Designing a minibinder for a TetR-like protein from Streptococcus agalactiae

The starting design is a 76-residue minibinder that lays two helices against a mostly helical face of its target, a TetR-like C-terminal domain-containing protein from Streptococcus agalactiae. None of these binders has been made or assayed, so every structure and outcome is a prediction.

Target sequence: LYEEVILKEMLSYMYTNKEIIKSFVCFFPNIYNIIKDYIKGMIIHSDIPDLEKQLETAYQIPYSFALDIYISTIESIILNWIDNDFTEEPEEIAKYITSVVRI

Starting design: QKEKEKKKKGLLFFYLFAESIRETAIENIIKVAEKLEEDDDEDDEEAEEKLEVAKKAVEVAEDMKDEVIELLKELN

Backbone model:
């Protein structure tokens, strides 16, 4: 499963708005749910062919669990990026994500 | 034409992200203001800092939504 276009779009939006995200994470920890919902929305509404089947095949577990693990792994990498003050360029973070969530 | 539709979808999700931030920030402004009315002596500096961050977030979120609208006009 290759979703580089979706990933780059999401990461670019986050990088553009990094000052808001950094401030919100500092004072309003429920921002993590907003980030998770954003990631989920981008994945579910993407043009990835047969996403449900691909996730079930890759993870060998039901879609709801596979999707959650997929989203959570991406979110974890993004949260670490935020904690490191967005040091890496979005392209580098996209590379890290695709290296970890190979499907 | 497919590239244009992908950009529009990405901009739509960017708009929804900005609106989610705006709504969350407004909710927190209200919560902080209510807390200050009830308990005026606890961590006033932290509460004011939270309020400033939330107000800034609303302002930036509104700017982001306006920018998305402008970018959507350019695609059409």
């Amino acid at each position: 499963l290759y979703e580089e276009v979706i990933l780059k779009e999401m990461l670019s939006y986050m990088y553009t708005n990094k000052e808001i995200i950094k401030s919100f994470v500092c004072f309003f920890p429920n921002i993590y749910n907003i980030i998770k919902d954003y990631i989920k929305g981008m994945i579910i509404h993407s043009d990835i062919p047969d996403l449900e089947k691909q996730l079930e095949t890759a993870y060998q577990i039901p879609y709801s669990f596979a999707l959650d693990i997929y989203i959570s792994t991406i979110e974890s990498i993004i949260l670490n990026w935020i904690d490191n003050d967005f040091t890496e360029e979005p392209e580098e973070i996209a590379k890290y994500i695709t290296s970890v969530v190979r499907i | 034409q497919k590239e244009k539709e992908k950009k529009k979808k990405g901009l739509l999700f960017f708009y929804l992200f900005a609106e989610s931030i705006r709504e969350t920030a407004i909710e927190n402004i209200i919560k902080v203001a209510e807390k200050l009315e009830e308990d005026d002596d606890e961590d006033d500096e932290e509460a004011e800092e939270k309020l400033e961050v939330a107000k800034k977030a609303v302002e930036v979120a509104e700017d982001m939504k306006d920018e998305v609208i402008e970018l959507l006009k350019e695609l059409n």

On the binder's first helix, Phe13, Phe14 and Phe17 meet a stretch of target that includes Tyr13, Ile34, Tyr38 and Met42, while binder Lys9 forms a salt bridge with target Asp47. The second helix runs past target Asn17, Ile20, Phe24, Phe27 and Phe28. Each variant is built on the working design, the best so far, and compared with it. Substitutions are always in the binder, and target residues are marked as such.

1. Problem: Ile21 grazes target Ile31 and its neighbors, Thr24 and Ala25 lie on target Phe24, and Met64 meets target Asn17. What comes of Ile21→Arg, Thr24→Ile, Ala25→Ile and Met64→Val? Solution: Predicted affinity is lower, and the starting design stays. No reliable binding position emerges, though placing a charged arginine in hydrophobic surroundings is a plausible cost.

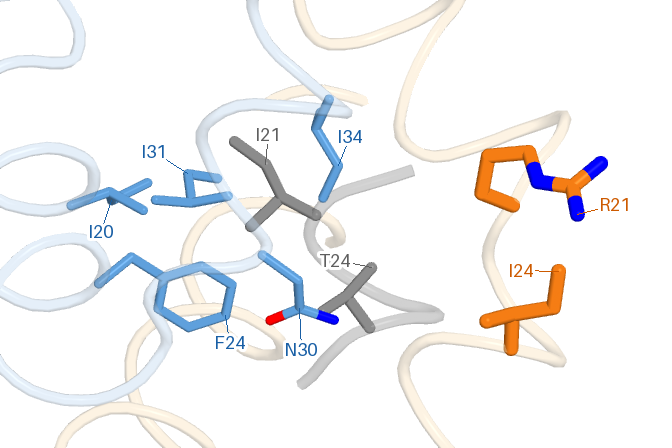
Ile21→Arg and Thr24→Ile, overlaid on the earlier design's pose near target Phe24, Ile31 and Ile34, with old side chains gray, new ones orange and target residues blue. Throughout, dashed lines are the polar contacts of just the one model drawn; a bond that most other predictions lack is treated as absent in the text.

2. Problem: Phe13 rests on target Gly41, Met42 and His45, and Thr24 on target Phe24 and Ile34. How do Phe13→Tyr and Thr24→Glu fare? Solution: This variant is expected to be a stronger binder and becomes the working design. Tyr13 stays against target His45, while Glu24 keeps threonine's contacts and hydrogen-bonds to target Asn30. That polar partnership may contribute, although neither substitution is tested alone.

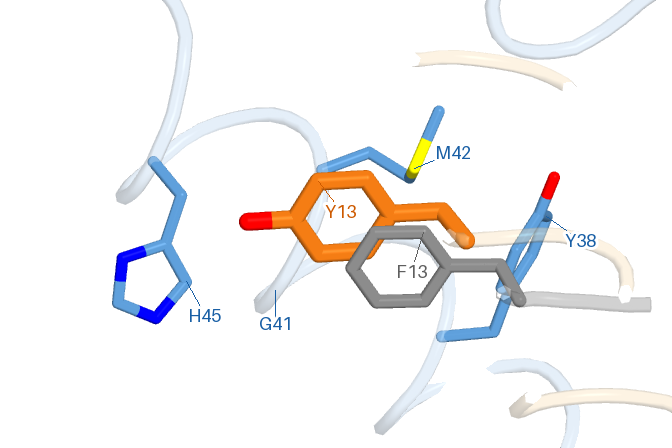
Phe13→Tyr beside target Tyr38, Gly41, Met42 and His45.

3. Problem: Ile21 now contacts target Ile31 and Ile34, and Val53 covers target Ser23, Phe24 and Phe27. What follows from Ile21→Asn and Val53→Ala? Solution: Predicted affinity is much lower, and the pair is dropped. The complex cannot be modelled with confidence, but both substitutions remove nonpolar surface, which probably leaves hydrophobic patches poorly covered.

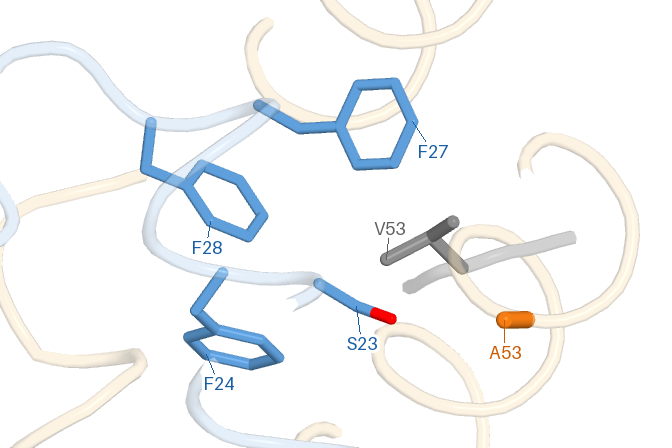
Val53→Ala near target Ser23, Phe24, Phe27 and Phe28.

4. Problem: Ser20 only brushes target Ile34, while Val60 sits against target Asn17 and Ile20. What do Ser20→Tyr and Val60→Ile do? Solution: Together they are expected to hurt, so neither is kept. Both add bulk and might crowd the interface, but there is no dependable model to confirm it.

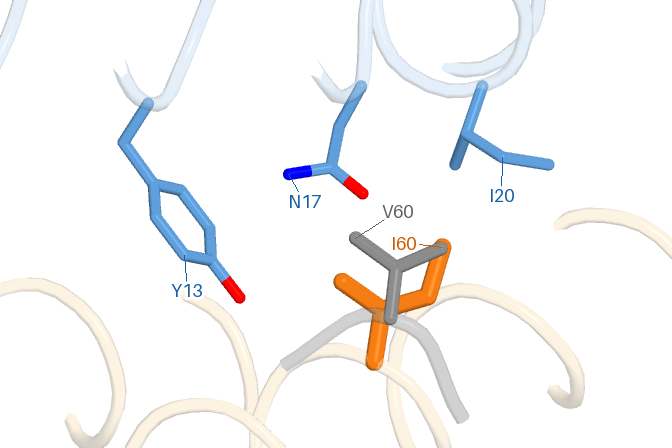
Val60→Ile near target Tyr13, Asn17 and Ile20.

5. Problem: Phe17 nestles among target Met10, Ile34, Ile35 and Tyr38. Lys50 and Val53 share target Phe27, and Leu71 skims target Glu9. What happens with Phe17→Ile, Lys50→Ser, Val53→Gln and Leu71→Lys? Solution: The variant is expected to be a much weaker binder and is discarded. Its placement is uncertain, but isoleucine probably cannot fill the space that the aromatic ring occupied.

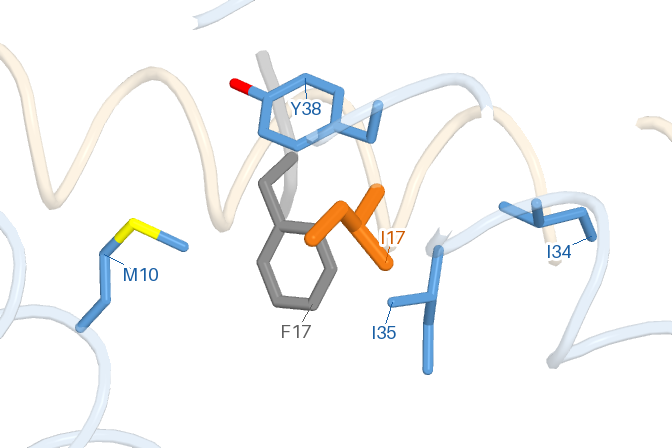
Phe17→Ile among target Met10, Ile34, Ile35 and Tyr38.

6. Problem: Leu11 touches target Glu9, Glu24 bonds to target Asn30, Asn28 lies on target Phe28, and Glu67 just reaches target Tyr13. How does the design respond to Leu11→Phe, Glu24→Asp, Asn28→Arg and Glu67→Asp? Solution: Predicted affinity is lower, and the working design stands. Asp24 keeps the hydrogen bond and Asp67 gains one to target Tyr13. However, Asp24 leaves target Phe24 and binder Ile21 loses target Ile31 and Ile34, so lost packing may outweigh the new bond.

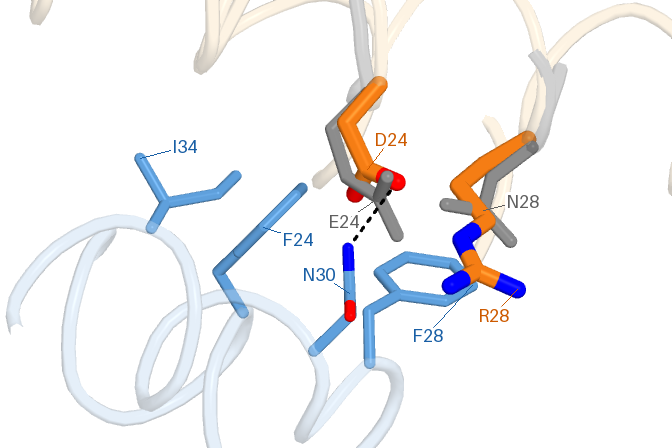
Glu24→Asp and Asn28→Arg with target Phe24, Phe28, Asn30 and Ile34.

7. Problem: Phe14 covers target Glu9, Met10 and Tyr13, and Phe17 adjoins target Tyr38. Val60 meets target Ile20, and Glu67 grazes target Tyr13. What is the effect of Phe14→Ala, Phe17→Leu, Val60→Ile and Glu67→Gln? Solution: The set is expected to hurt badly and is left behind. No trustworthy complex results; removing neighboring rings may hollow out the center of the interface.

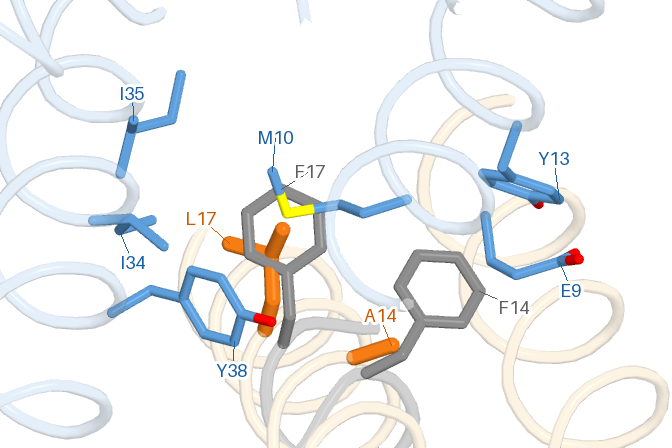
Phe17→Leu and Phe14→Ala near target Met10, Tyr13, Ile34 and Tyr38.

8. Problem: Binder Tyr13 leans on target His45, Phe14 on target Tyr13, Glu24 on target Asn30, and Val60 on target Ile20. Where do Tyr13→Trp, Phe14→Tyr, Glu24→Lys and Val60→Gly lead? Solution: A weaker binder is expected, so nothing carries forward. The binding position is unresolved, but lysine cannot accept a hydrogen bond as glutamate can, and glycine tends to loosen helices.

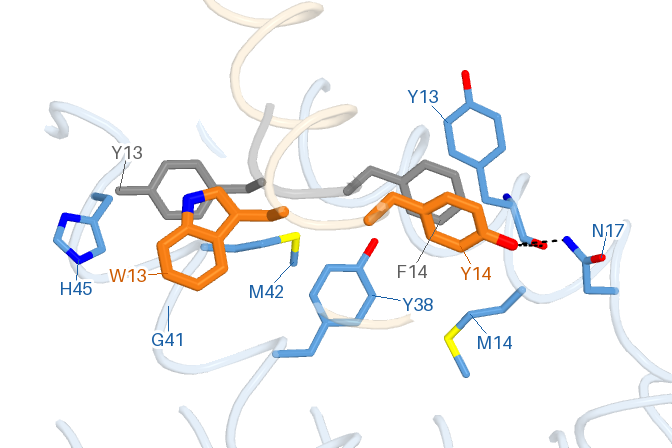
Phe14→Tyr and Tyr13→Trp near target Tyr13, Tyr38, Met42 and His45.

9. Problem: Lys9 pairs with target Asp47 and hydrogen-bonds to the backbone of target His45, while Leu11 contacts target Glu9. What do Lys9→Trp and Leu11→Val bring? Solution: Predicted affinity is lower, and both are rejected. Trp9 hardly reaches target His45, and Val11 only grazes target Ile6. The likely cost is the loss of lysine's salt bridge and hydrogen bond.

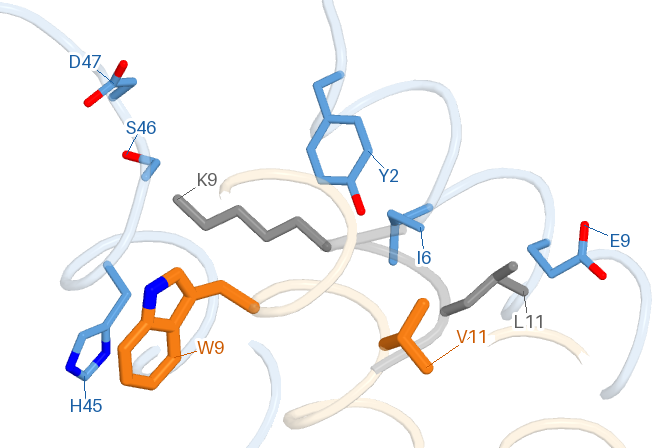
Lys9→Trp and Leu11→Val near target Ile6, Glu9, His45 and Asp47.

10. Problem: Phe14 lies across target Glu9, Met10 and Tyr13, and Glu46 is at the edge of target Phe27. How do Phe14→Gln and Glu46→Leu turn out? Solution: The variant is expected to be a much stronger binder and becomes the working design. Gln14 rests on target Tyr13, with a hydrogen bond to it through the binder's backbone, and Leu46 settles onto target Phe27. Binder Phe17 trades target Met10 for target Ile21. Glutamine may suit its partly polar site, and leucine an aromatic face, but the credit cannot be divided.

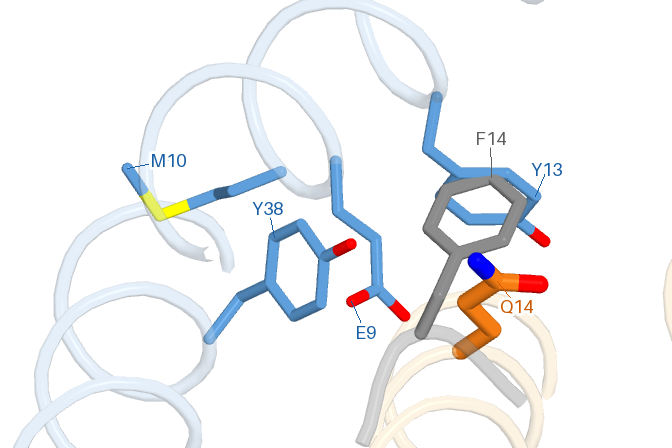
Phe14→Gln beside target Glu9, Met10, Tyr13 and Tyr38.

11. Problem: Gln14 contacts target Tyr13, Ser20 target Ile34, and Glu24 target Asn30, while Ile30 has no lasting partner. What results from Gln14→Phe, Ser20→Asp, Glu24→Asp and Ile30→Pro? Solution: Predicted affinity is far lower, and the variant is abandoned. Phe14 regains its old contacts without glutamine's hydrogen bond, and both aspartates touch target Ile34. Pro30 stays clear of the target, but may distort the first helix.

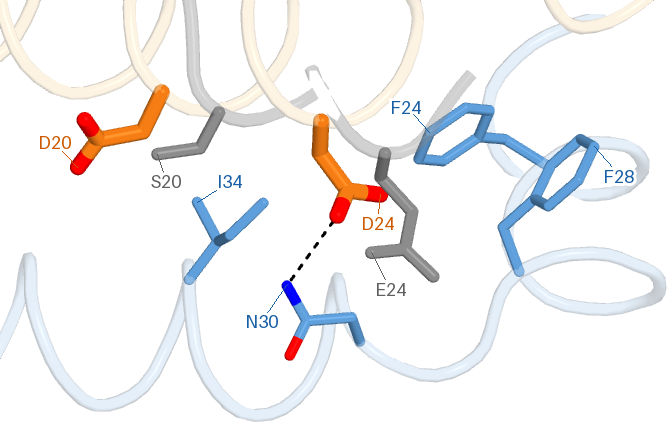
Glu24→Asp and Ser20→Asp with target Phe24, Phe28, Asn30 and Ile34.

12. Problem: Ser20 lies against target Ile34, and Ala57 against target Ile20 and Phe24. What about Ser20→Asp with Ala57→Thr? Solution: The pair is expected to hurt and is not retained. Both positions keep their partners, so the contacts do not explain the result. Threonine's branched, polar side chain may fit less comfortably than alanine.

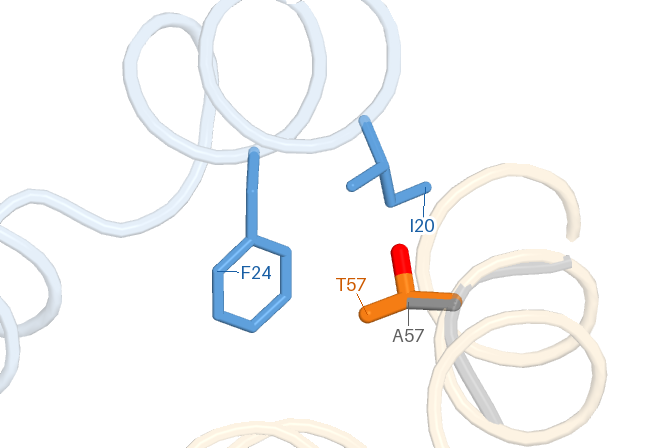
Ala57→Thr against target Ile20 and Phe24.

13. Problem: Gly10 scarcely meets target Glu9 and Met42. Ser20 touches target Ile34, Ile21 target Ile31, and Val53 target Ser23, Phe27 and Phe28. What do Gly10→Ile, Ser20→Asp, Ile21→Leu and Val53→Thr achieve? Solution: Predicted affinity is higher, making this the working design. Ile10 reaches target Ile6, Glu9 and Met42, and Leu21 spans target Ile20, Phe24 and Ile34. This added hydrophobic packing may offset the narrower contact of Thr53 and the approach of Asp20 to the like-charged target Asp37.

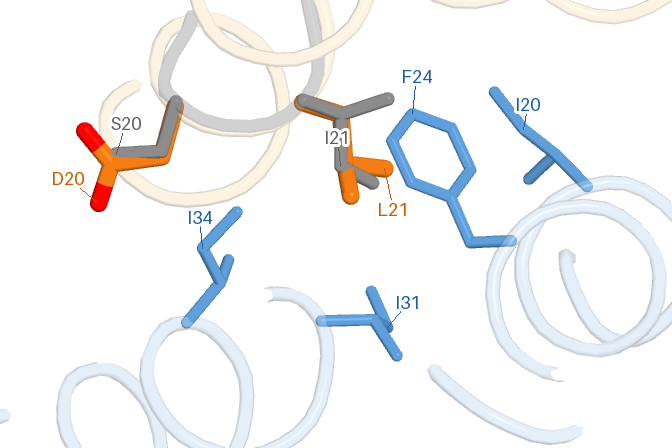
Ile21→Leu and Ser20→Asp near target Ile20, Phe24, Ile31 and Ile34.

14. Problem: Binder Tyr13 now covers target Tyr38, Gly41, Met42 and His45, and Ala61 lies just beside target Ile20. How does Tyr13→Ile fare with Ala61→Lys? Solution: A much weaker binder is expected, and the working design is unchanged. With no convincing complex, the cause is unclear, though a long, charged lysine may be awkward so near a hydrophobic residue.

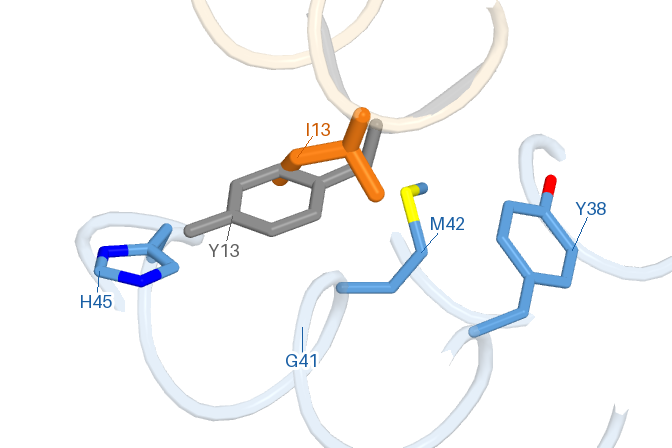
Tyr13→Ile near target Tyr38, Gly41, Met42 and His45.

15. Problem: Ala18 lightly touches target Tyr13, and Lys50 lies along target Phe27. What follows Ala18→Ser and Lys50→Phe? Solution: They are expected to hurt considerably, and both are dropped. The binder finds no well-defined position. A rigid ring may fit worse than flexible lysine, or serine may weaken the helix.

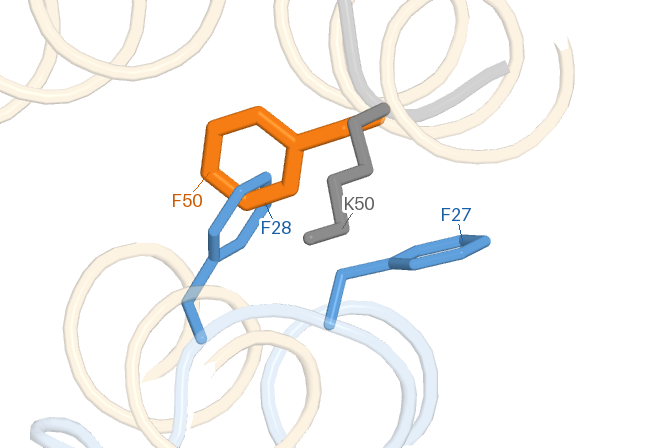
Lys50→Phe, overlaid on the earlier design's pose beside target Phe27 and Phe28.

16. Problem: Lys6 contacts target Tyr2, binder Tyr13 spans target Tyr38 to His45, Leu16 has no regular partner, and Glu24 bonds to target Asn30. What comes of Lys6→Arg, Tyr13→Ile, Leu16→Lys and Glu24→Asp? Solution: The variant is expected to be a stronger binder and takes over as the working design. Arg6 and Asp24 preserve their contacts, Lys16 stays off the target, and Ile13 adds target Ser46. Gln14 gains hydrogen bonds to target Tyr38 and the backbone of target Glu9, perhaps because a smaller neighbor lets it settle. Since Ile13 is tolerated here, Lys61 becomes the likelier culprit in variant 14.

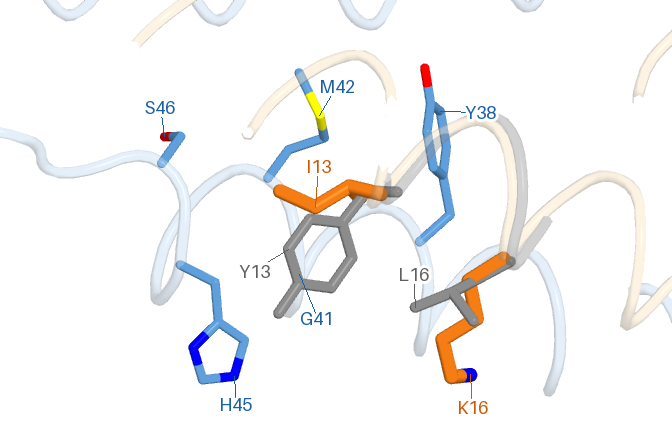
Tyr13→Ile and Leu16→Lys with target Tyr38, Gly41, Met42, His45 and Ser46.

17. Problem: Leu46 now grazes target Phe27, and Thr53 contacts target Phe27 and Phe28. Ala57 meets target Ile20 and Phe24, and Met64 target Tyr13, Asn17 and Ile20. What do Leu46→Val, Thr53→Trp, Ala57→Leu and Met64→Asp do? Solution: Predicted affinity is much lower, and the set is discarded. Val46 loses contact, Trp53 and Leu57 shift toward target Ser23, and Asp64 swaps its packing for a hydrogen bond to target Tyr13. Binder Ile10 and Ile13 also lose partners, suggesting that added bulk displaces the binder.

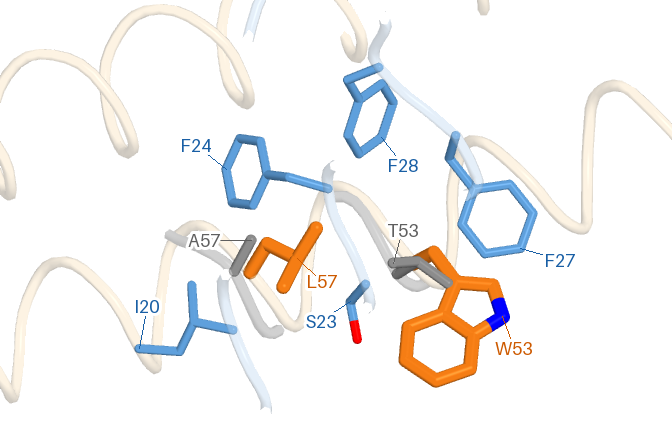
Ala57→Leu and Thr53→Trp against target Ile20, Ser23, Phe24, Phe27 and Phe28.

The best design is variant 16, which builds on variants 2, 10 and 13. Its interface is modelled with confidence, and its predicted affinity is much higher than that of the starting design.

Final design: QKEKERKKKILLIQYKFAEDLREDAIENIIKVAEKLEEDDDEDDELAEEKLETAKKAVEVAEDMKDEVIELLKELN

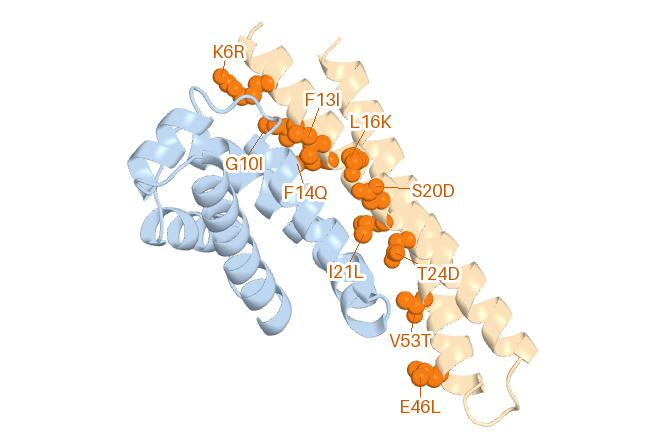
The final complex, with the target pale blue, the binder pale orange and side chains that differ from the start as orange spheres.

What does this target want? Substitutions always came in groups, so each preference is an inference. On the first helix, the predictions favor a hydrophobic core: Ile10 and Ile13 around target Met42, an aromatic Phe17 against target Ile34, Ile35 and Tyr38, and Leu21 by target Phe24. Polar residues complete it, with Lys9 at target Asp47, Gln14 between target Glu9 and Tyr38, and an acidic residue at position 24 for target Asn30.

On the second helix, they favor modest side chains: valine or threonine at 53, Ala57 and Val60, along target Ile20, Phe24, Phe27 and Phe28. Flexible Lys50 and Met64 flank these, and leucine is favored at 46 beside target Phe27. The predictions caution against added bulk at 53, 57, 60 or 61, polar residues at 21, losing the ring at 17 or the charge at 9, and proline within a helix.